The target is a DUF1508 domain-containing protein from Alphaproteobacteria.

Target sequence: MPNPTDQQSEMPEMAHKFEVVKDKKGEYRVRFKYNSEIVFATEGYSSKAGAHRAIESIRKHVADAPVTELETPVASPGI

Starting minibinder, 92 residues: MSRWRRYLSEVPPDDPDDFAPVAAAAIRILLPLRRERGRPPSLANLRFHRVDDRGRRIYVGRLRGRRVRLIATYREDPSGRRFYQVEMEVEE

Predicted structure:
């Protein structure tokens, strides 16, 4: 390949991506993946359009979702 | 007695039936955890499990063999602000 500037070969493999997959019930699930590993999978959506709207909503919120690590230990949450 | 690391995120939904903000909170919590040093990365396959009898949305998965649970509770505070309270627990 003489010039791979629009190719993936020189880019970091920090590939975060969303994937829409149809499940066995015919619903569409959004998967958020990192380097081929699933980080989170949503509930099923009734349409592909709904799944794509969910992706946009996720992207909107992920930048400013606050996270606090809590100090209180929980002995054996109800399993 | 097992120890559990716990994380909290409060995310405003555009629509109470839109669960995408919960996914955003889960991603926000999980991405830094996948980078723990000294071990191969292993990410939670966190998936919707069920809605309980109090209307809480429960997601379950595993992170490097350790159990992960996420509970999303829709709340409205006294000022009328609506949000999902997202609590994630990671088995140590």
């Amino acid at each position: 390949m003489p010039n791979p500037t629009d190719q993936q070969s020189e880019m970091p493999e920090m590939a975060h991506k969303f994937e829409v997959v149809k499940d066995k019930k015919g619903e569409y699930r959004v998967r958020f993946k990192y380097n081929s590993e699933i980080v989170f999978a949503t509930e099923g959506y009734s349409s592909k359009a709904g799944a794509h709207r969910a992706i946009e909503s996720i992207r909107k919120h992920v930048a400013d979702a606050p996270v606090t690590e809590l100090e209180t230990p929980v002995a054996s949450p109800g399993i | 007695m097992s120890r559990w690391r716990r994380y909290l995120s409060e995310v405003p939904p555009d629509d109470p039936d839109d669960f995408a903000p919960v996914a955003a909170a889960a991603i926000r919590i999980l991405l830094p955890l996948r980078r723990e040093r000294g071990r191969p990365p292993s990410l939670a396959n966190l998936r919707f499990h069920r809605v309980d009898d109090r209307g809480r949305r429960i997601y379950v998965g595993r992170l490097r063999g350790r159990r992960v649970r996420l509970i999303a509770t829709y709340r409205e505070d006294p000022s009328g602000r609506r949000f999902y309270q997202v609590e994630m627990e990671v088995e140590e």

The target's site combines a hydrophobic face, including F32, F40, I58 and V62, with a strand edge running from P66 to L70. The binder lays its first helix across the face and pairs its first strand with the edge.

All structures and binding outcomes here are computed predictions, not measurements. Each step makes one or more swaps in the binder and is compared with the running best.

Step 1. Up, down, or flat: how does F19R+R28K affect predicted binding?

Result: Up, and both swaps are kept. Binder K28 retains arginine's hydrogen bonds to the backbone of target V62 and A65, gives up the one to A63 in this model, and adds packing against V62. Binder R19 only grazes target E43, where phenylalanine rested. Either swap could supply the gain.

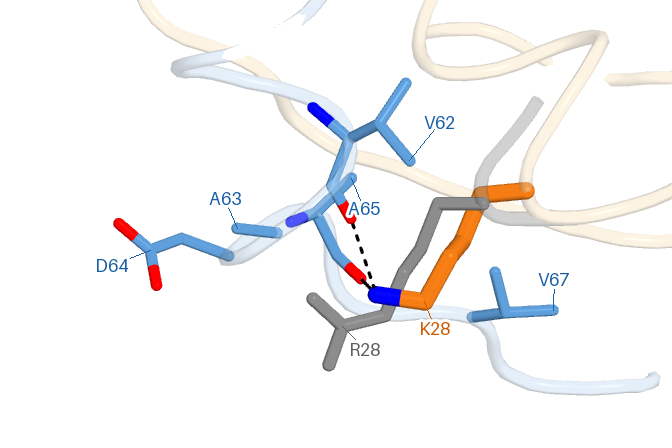
R28K, with the old side chain in gray, the new in orange, and target residues including V62, A65 and V67 in blue. Throughout, dashed lines are the polar contacts of just the one model drawn; a bond that most other predictions lack is treated as absent in the text.

Step 2. Does A24W represent an improvement in predicted binding?

Result: No, a large regression. Binder A24 nestles against target I58, H61 and V62, and with tryptophan there the binder cannot be placed reliably. The space probably has no room for a bulky ring.

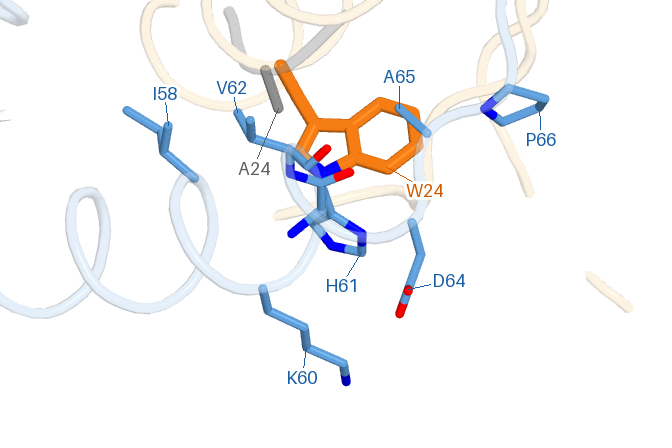
A24W laid onto the earlier design's pose, beside target I58, H61 and V62.

Step 3. Suppose L8F+D14R were present. Would the design be a poorer binder?

Result: Yes, it is predicted to be poorer. Binder F8 keeps the backbone bond to target T68 but loses leucine's packing against L70. Reversing the charge at binder position 14 removes the salt bridge to target K60. Both losses may matter.

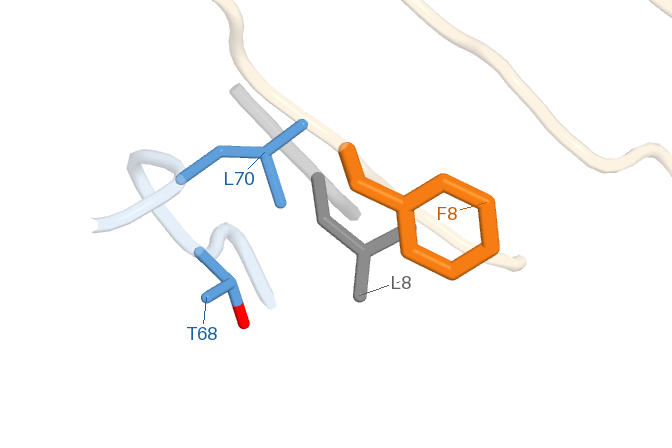
L8F beside target T68 and L70.

Step 4. Would S9K+P40A make the binder better?

Result: Probably not; it looks far worse in prediction, with no dependable bound arrangement. Binder S9 normally hydrogen-bonds to the backbone of target P66, a short reach that lysine may not suit. Binder P40 has no lasting target contact, though it may shape its loop.

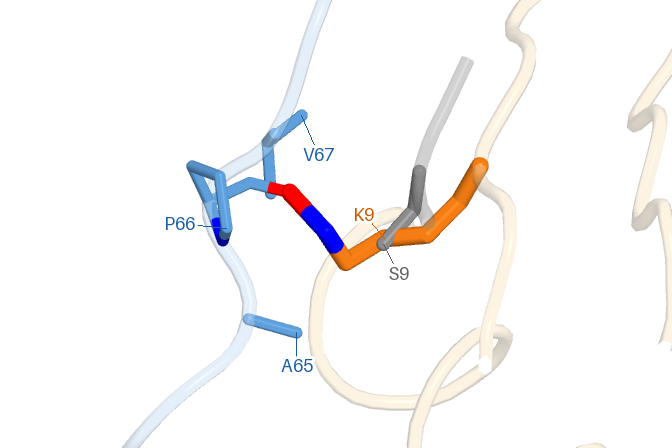
S9K near target A65, P66 and V67.

Step 5. True or false: V11I+I27V would outperform the running best in predicted binding.

Result: False, it would underperform badly. In the running best, binder V11 rests on target A65, and binder I27 on target F32 and V62. Although both swaps are conservative, the variant's placement is uncertain, which suggests that exact size matters at one or both positions.

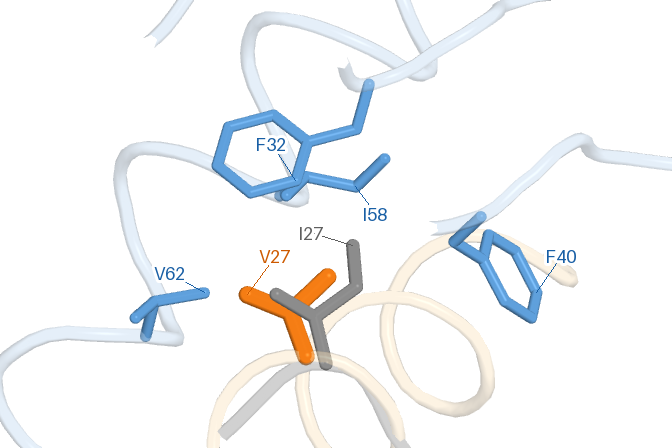
I27V among target F32, F40, I58 and V62.

Step 6. Does A24P send predicted binding up, down, or leave it flat?

Result: Far down. No convincing complex remains to show what replaces alanine's fit against target I58, H61 and V62. Proline lacks the backbone NH that a helix needs, so it may distort the binder where the fit is close.

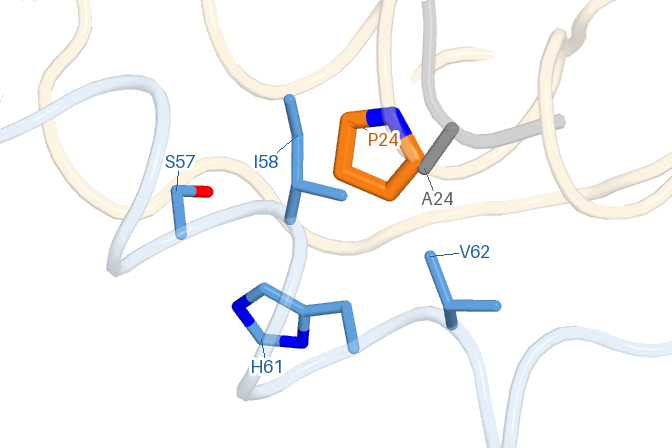
A24P beside target S57, I58, H61 and V62.

Step 7. Is I27D+K28L an improvement in modelled binding?

Result: No, a large regression, with no trustworthy placement. Aspartate would bring a charge to the spot where binder I27 meets hydrophobic target F32 and V62. Leucine cannot make the side-chain hydrogen bonds that binder K28 offers the target backbone. Either could be responsible.

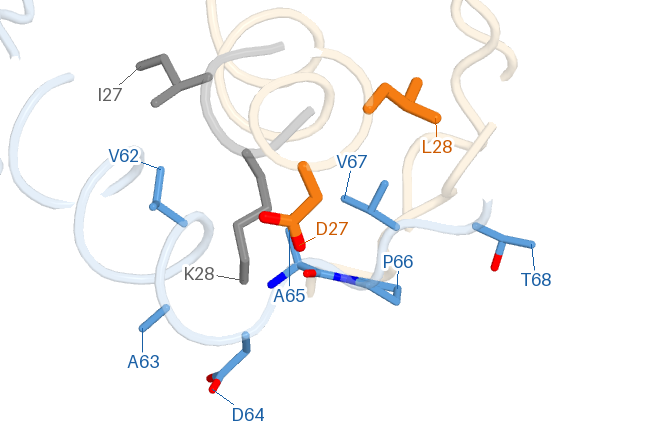
I27D+K28L laid onto the earlier design's pose, with target V62 through T68.

Step 8. Suppose the binder carried S2P+E89Y. Would it bind more poorly?

Result: No, it is predicted to bind better, and becomes the running best. Binder E89 has no stable contact, whereas Y89 lies against V74 and P77 in the target's tail. Binder W4 also gains a backbone bond to target V74 and packing against S76 and P77, while binder P2 just brushes the tail. The wider interface plausibly outweighs binder I27 losing touch with target V62, though neither swap is tested alone.

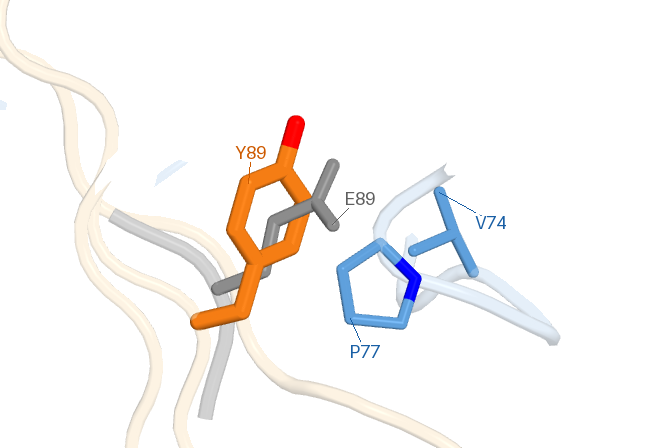
E89Y with target V74 and P77.

Step 9. Would P2S+N45D make the binder better?

Result: Probably not; the prediction is worse. Binder position 2 skims target V74 and A75 with either side chain. Binder N45 leans on target I38, and D45 loses that contact, perhaps because a charged group prefers water to a hydrophobic neighbour.

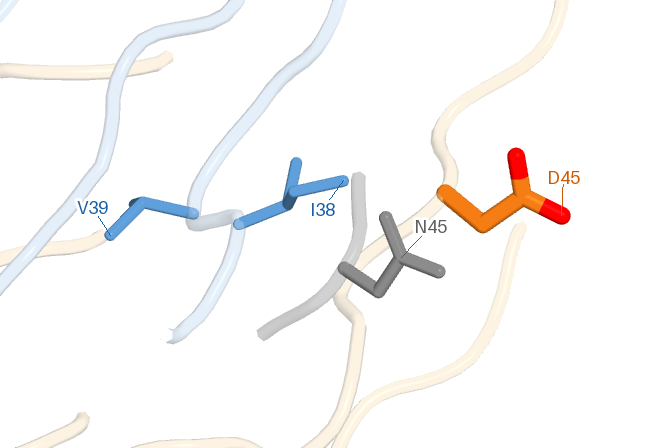
N45D near target I38 and V39.

Step 10. True or false: K28I+S42N would beat the running best in computed binding.

Result: False, it would underperform. Binder I28 packs against target V62, A65 and V67 but cannot replace lysine's hydrogen bonds to the backbone. Binder N42 loses serine's faint touch on target E37. As in step 7, the loss is consistent with a need for a donor at binder position 28.

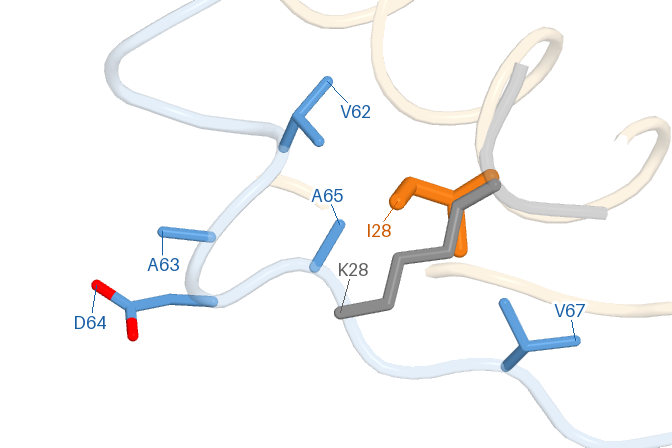
K28I beside target V62, A63, A65 and V67.

Step 11. Up, down, or flat: what does R6P+A24K do to predicted binding?

Result: Sharply down, and the bound geometry is unresolved. Binder R6 pairs backbone to backbone with target L70, an arrangement proline is likely to disrupt. Lysine at binder position 24 probably crowds target I58, H61 and V62 as well.

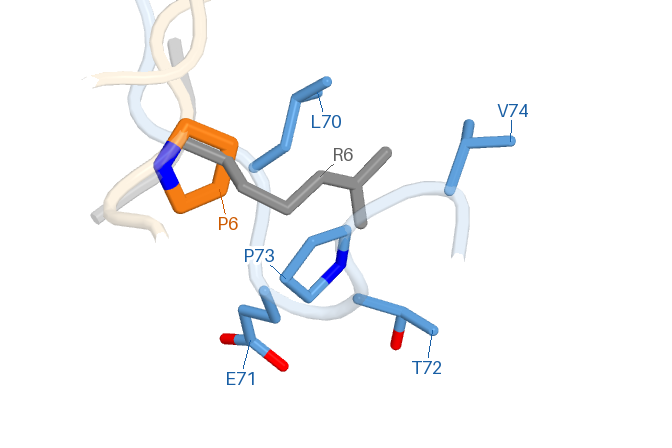
R6P alongside target L70 through V74.

Step 12. Does L46M improve predicted binding?

Result: Yes, and the swap is carried forward. Like leucine, binder M46 makes backbone bonds to target V39 and A41 and rests against F40. Nearby, binder R34 gains contact with target V39, while binder N45 leaves target I38. These shifts do not clearly explain the gain.

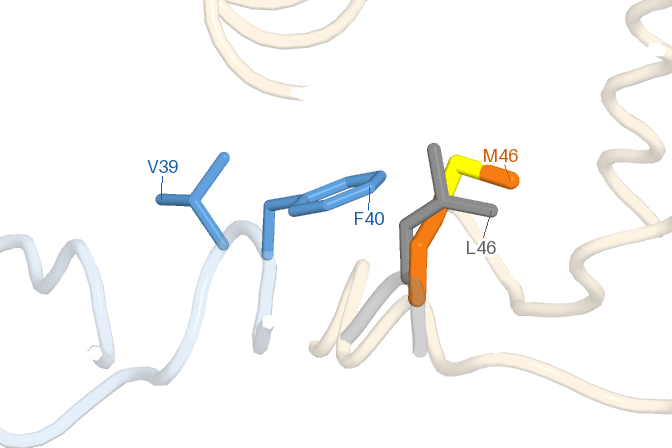
L46M with target V39 and F40.

Step 13. Suppose S9A+P41L were present. Would this be a poorer binder?

Result: Yes, a far poorer one by prediction. Binder A9 lacks the hydroxyl with which serine can bond to the backbone of target P66. Binder P41 has only a glancing contact with target E37 to lose, but replacing it may also loosen its loop.

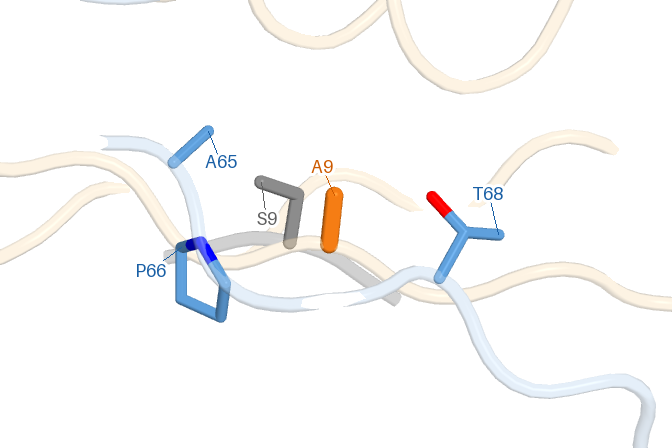
S9A near target A65, P66 and T68.

Step 14. Would P32W+M46N make the binder better?

Result: Probably, yes; predicted binding improves, giving a new running best. Binder P32 makes no steady contact, but W32 spreads its ring over target V67 and E69. Binder N46 still meets target F40 and hydrogen-bonds to the backbone of A41, although methionine's backbone pairing is gone. Binder Y7 gains a hydrogen bond to target E69, and binder I27 gains packing against target F40 and V62. The added packing may help, but the swaps' effects cannot be separated.

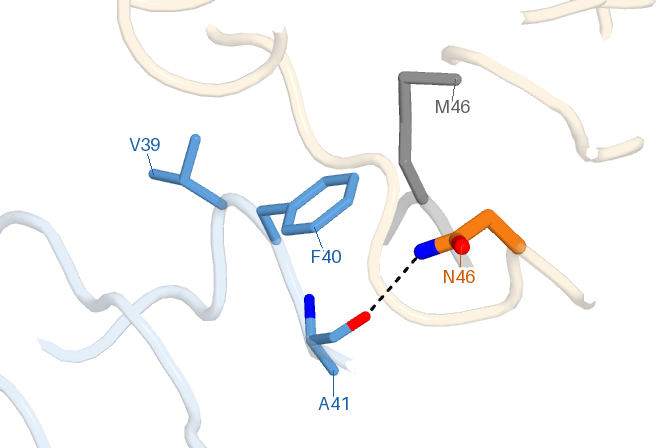
M46N beside target V39, F40 and A41.

Step 15. True or false: E10T+S42A would outperform the running best.

Result: False, it is predicted to fall far short. In the running best, binder S42 hydrogen-bonds to the backbone of target I38, and alanine loses that bond. Binder position 10 is marginal to the interface either way, making serine the likelier loss, though contacts with target Y45 and I79 also vanish.

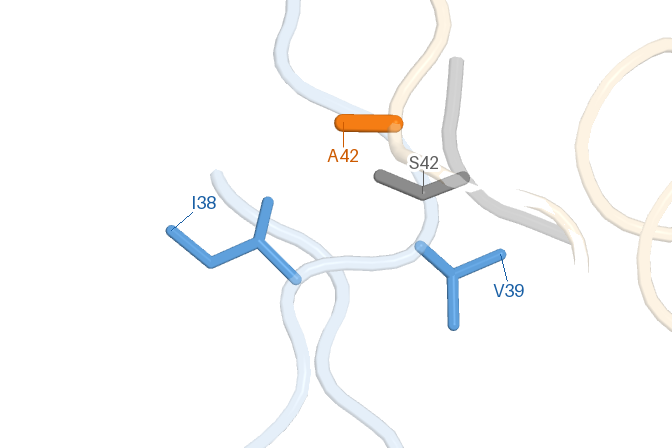
S42A next to target I38 and V39.

Step 16. Up, down, or flat: where does S9A+E10T take modelled binding?

Result: Down. Binder A9 again loses the bond to target P66, and binder T10 makes no lasting contact. Binder P21 and A24 also slip off target H61. Every replacement of binder S9 accompanies a decline, suggesting that its bond matters, though each has a second swap.

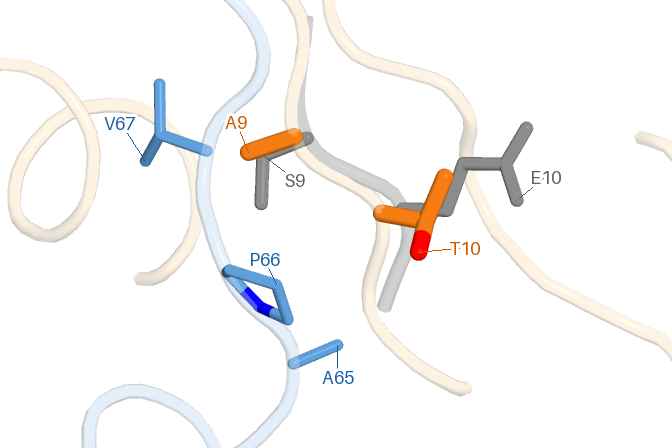
S9A+E10T with target A65, P66 and V67.

Step 17. Does R19K+W32R represent an improvement in predicted binding?

Result: No, a regression. By now binder R19 forms a salt bridge with target E43, bonds to the backbone of G44 and lies against Y45; lysine scarcely reaches E43. Binder R32 keeps contact with target V67 and bonds to its backbone, but loses tryptophan's packing against E69. The original side chains' shapes may suit these surfaces better.

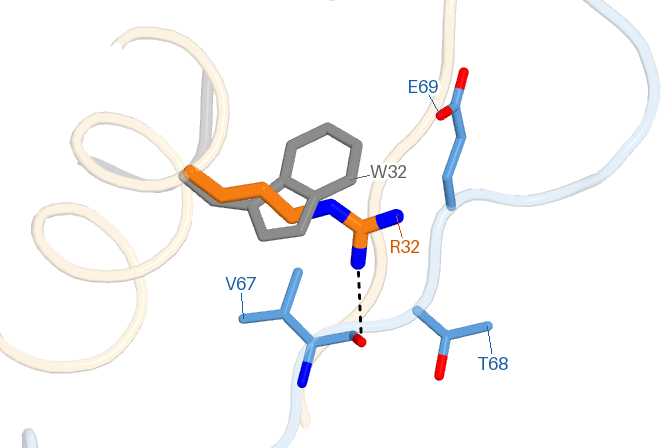
W32R beside target V67, T68 and E69.

Step 18. Suppose the binder carried R5P+F48V. Would it become poorer?

Result: Yes, predicted binding is much poorer. Binder V48 loses phenylalanine's contact with target E43. Binder R5 touches the target only lightly, but proline may distort the first strand, which would fit binder W4 losing its backbone bond to target V74.

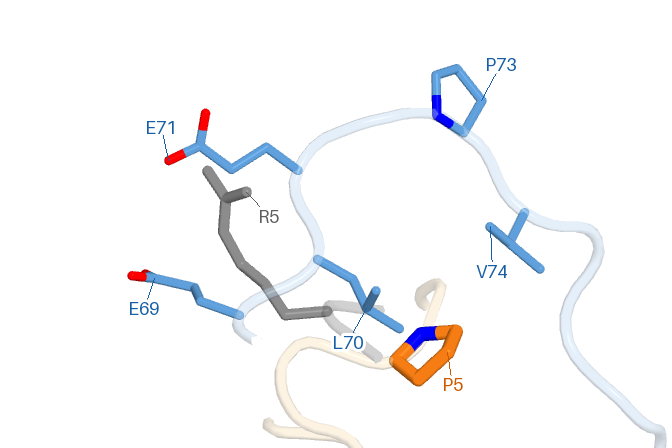
R5P near target E69, E71, P73 and V74.

The best design overall comes from step 14. It carries S2P+F19R+R28K+P32W+L46N+E89Y, has a confidently modelled interface, and is predicted to bind far better than the start.

Final sequence: MPRWRRYLSEVPPDDPDDRAPVAAAAIKILLWLRRERGRPPSLANNRFHRVDDRGRRIYVGRLRGRRVRLIATYREDPSGRRFYQVEMYVEE

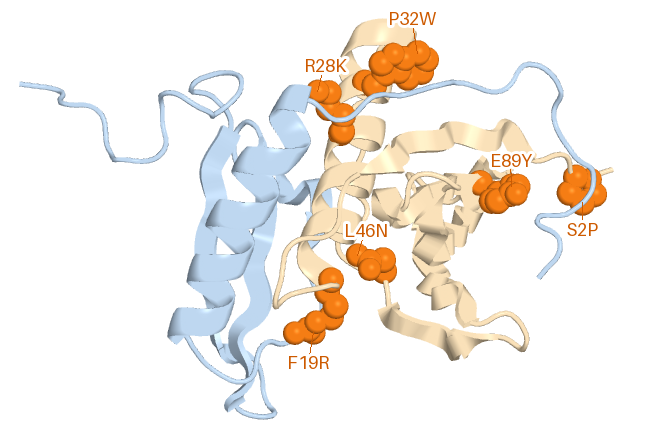
The final complex, with the target in pale blue, the binder in pale orange, and side chains that differ from the start as orange spheres.

For this target, the predictions favor a binder helix fitted closely to the hydrophobic face, with a small alanine at 24 and isoleucine at 27. They also favor lysine at 28 to donate hydrogen bonds to the target backbone, arginine at 19 for target E43 and Y45, and tryptophan at 32 over target V67 and E69.

Around that helix, they favor backbone pairing through binder W4, R6 and L8, serines at 9 and 42 for short hydrogen bonds, and aspartate at 14 opposite target K60. Aromatic rings suit binder position 48, against target E43, and position 89, against the target's tail. Binder position 46 accepts methionine or asparagine, both of which keep contact with target F40 and A41.

Many of these preferences are inferred from paired swaps. With that caution, the predictions argue against bulk or proline at binder position 24, charge at 27, purely hydrophobic side chains at 28, loss of the bonding serines, and proline in the pairing strand.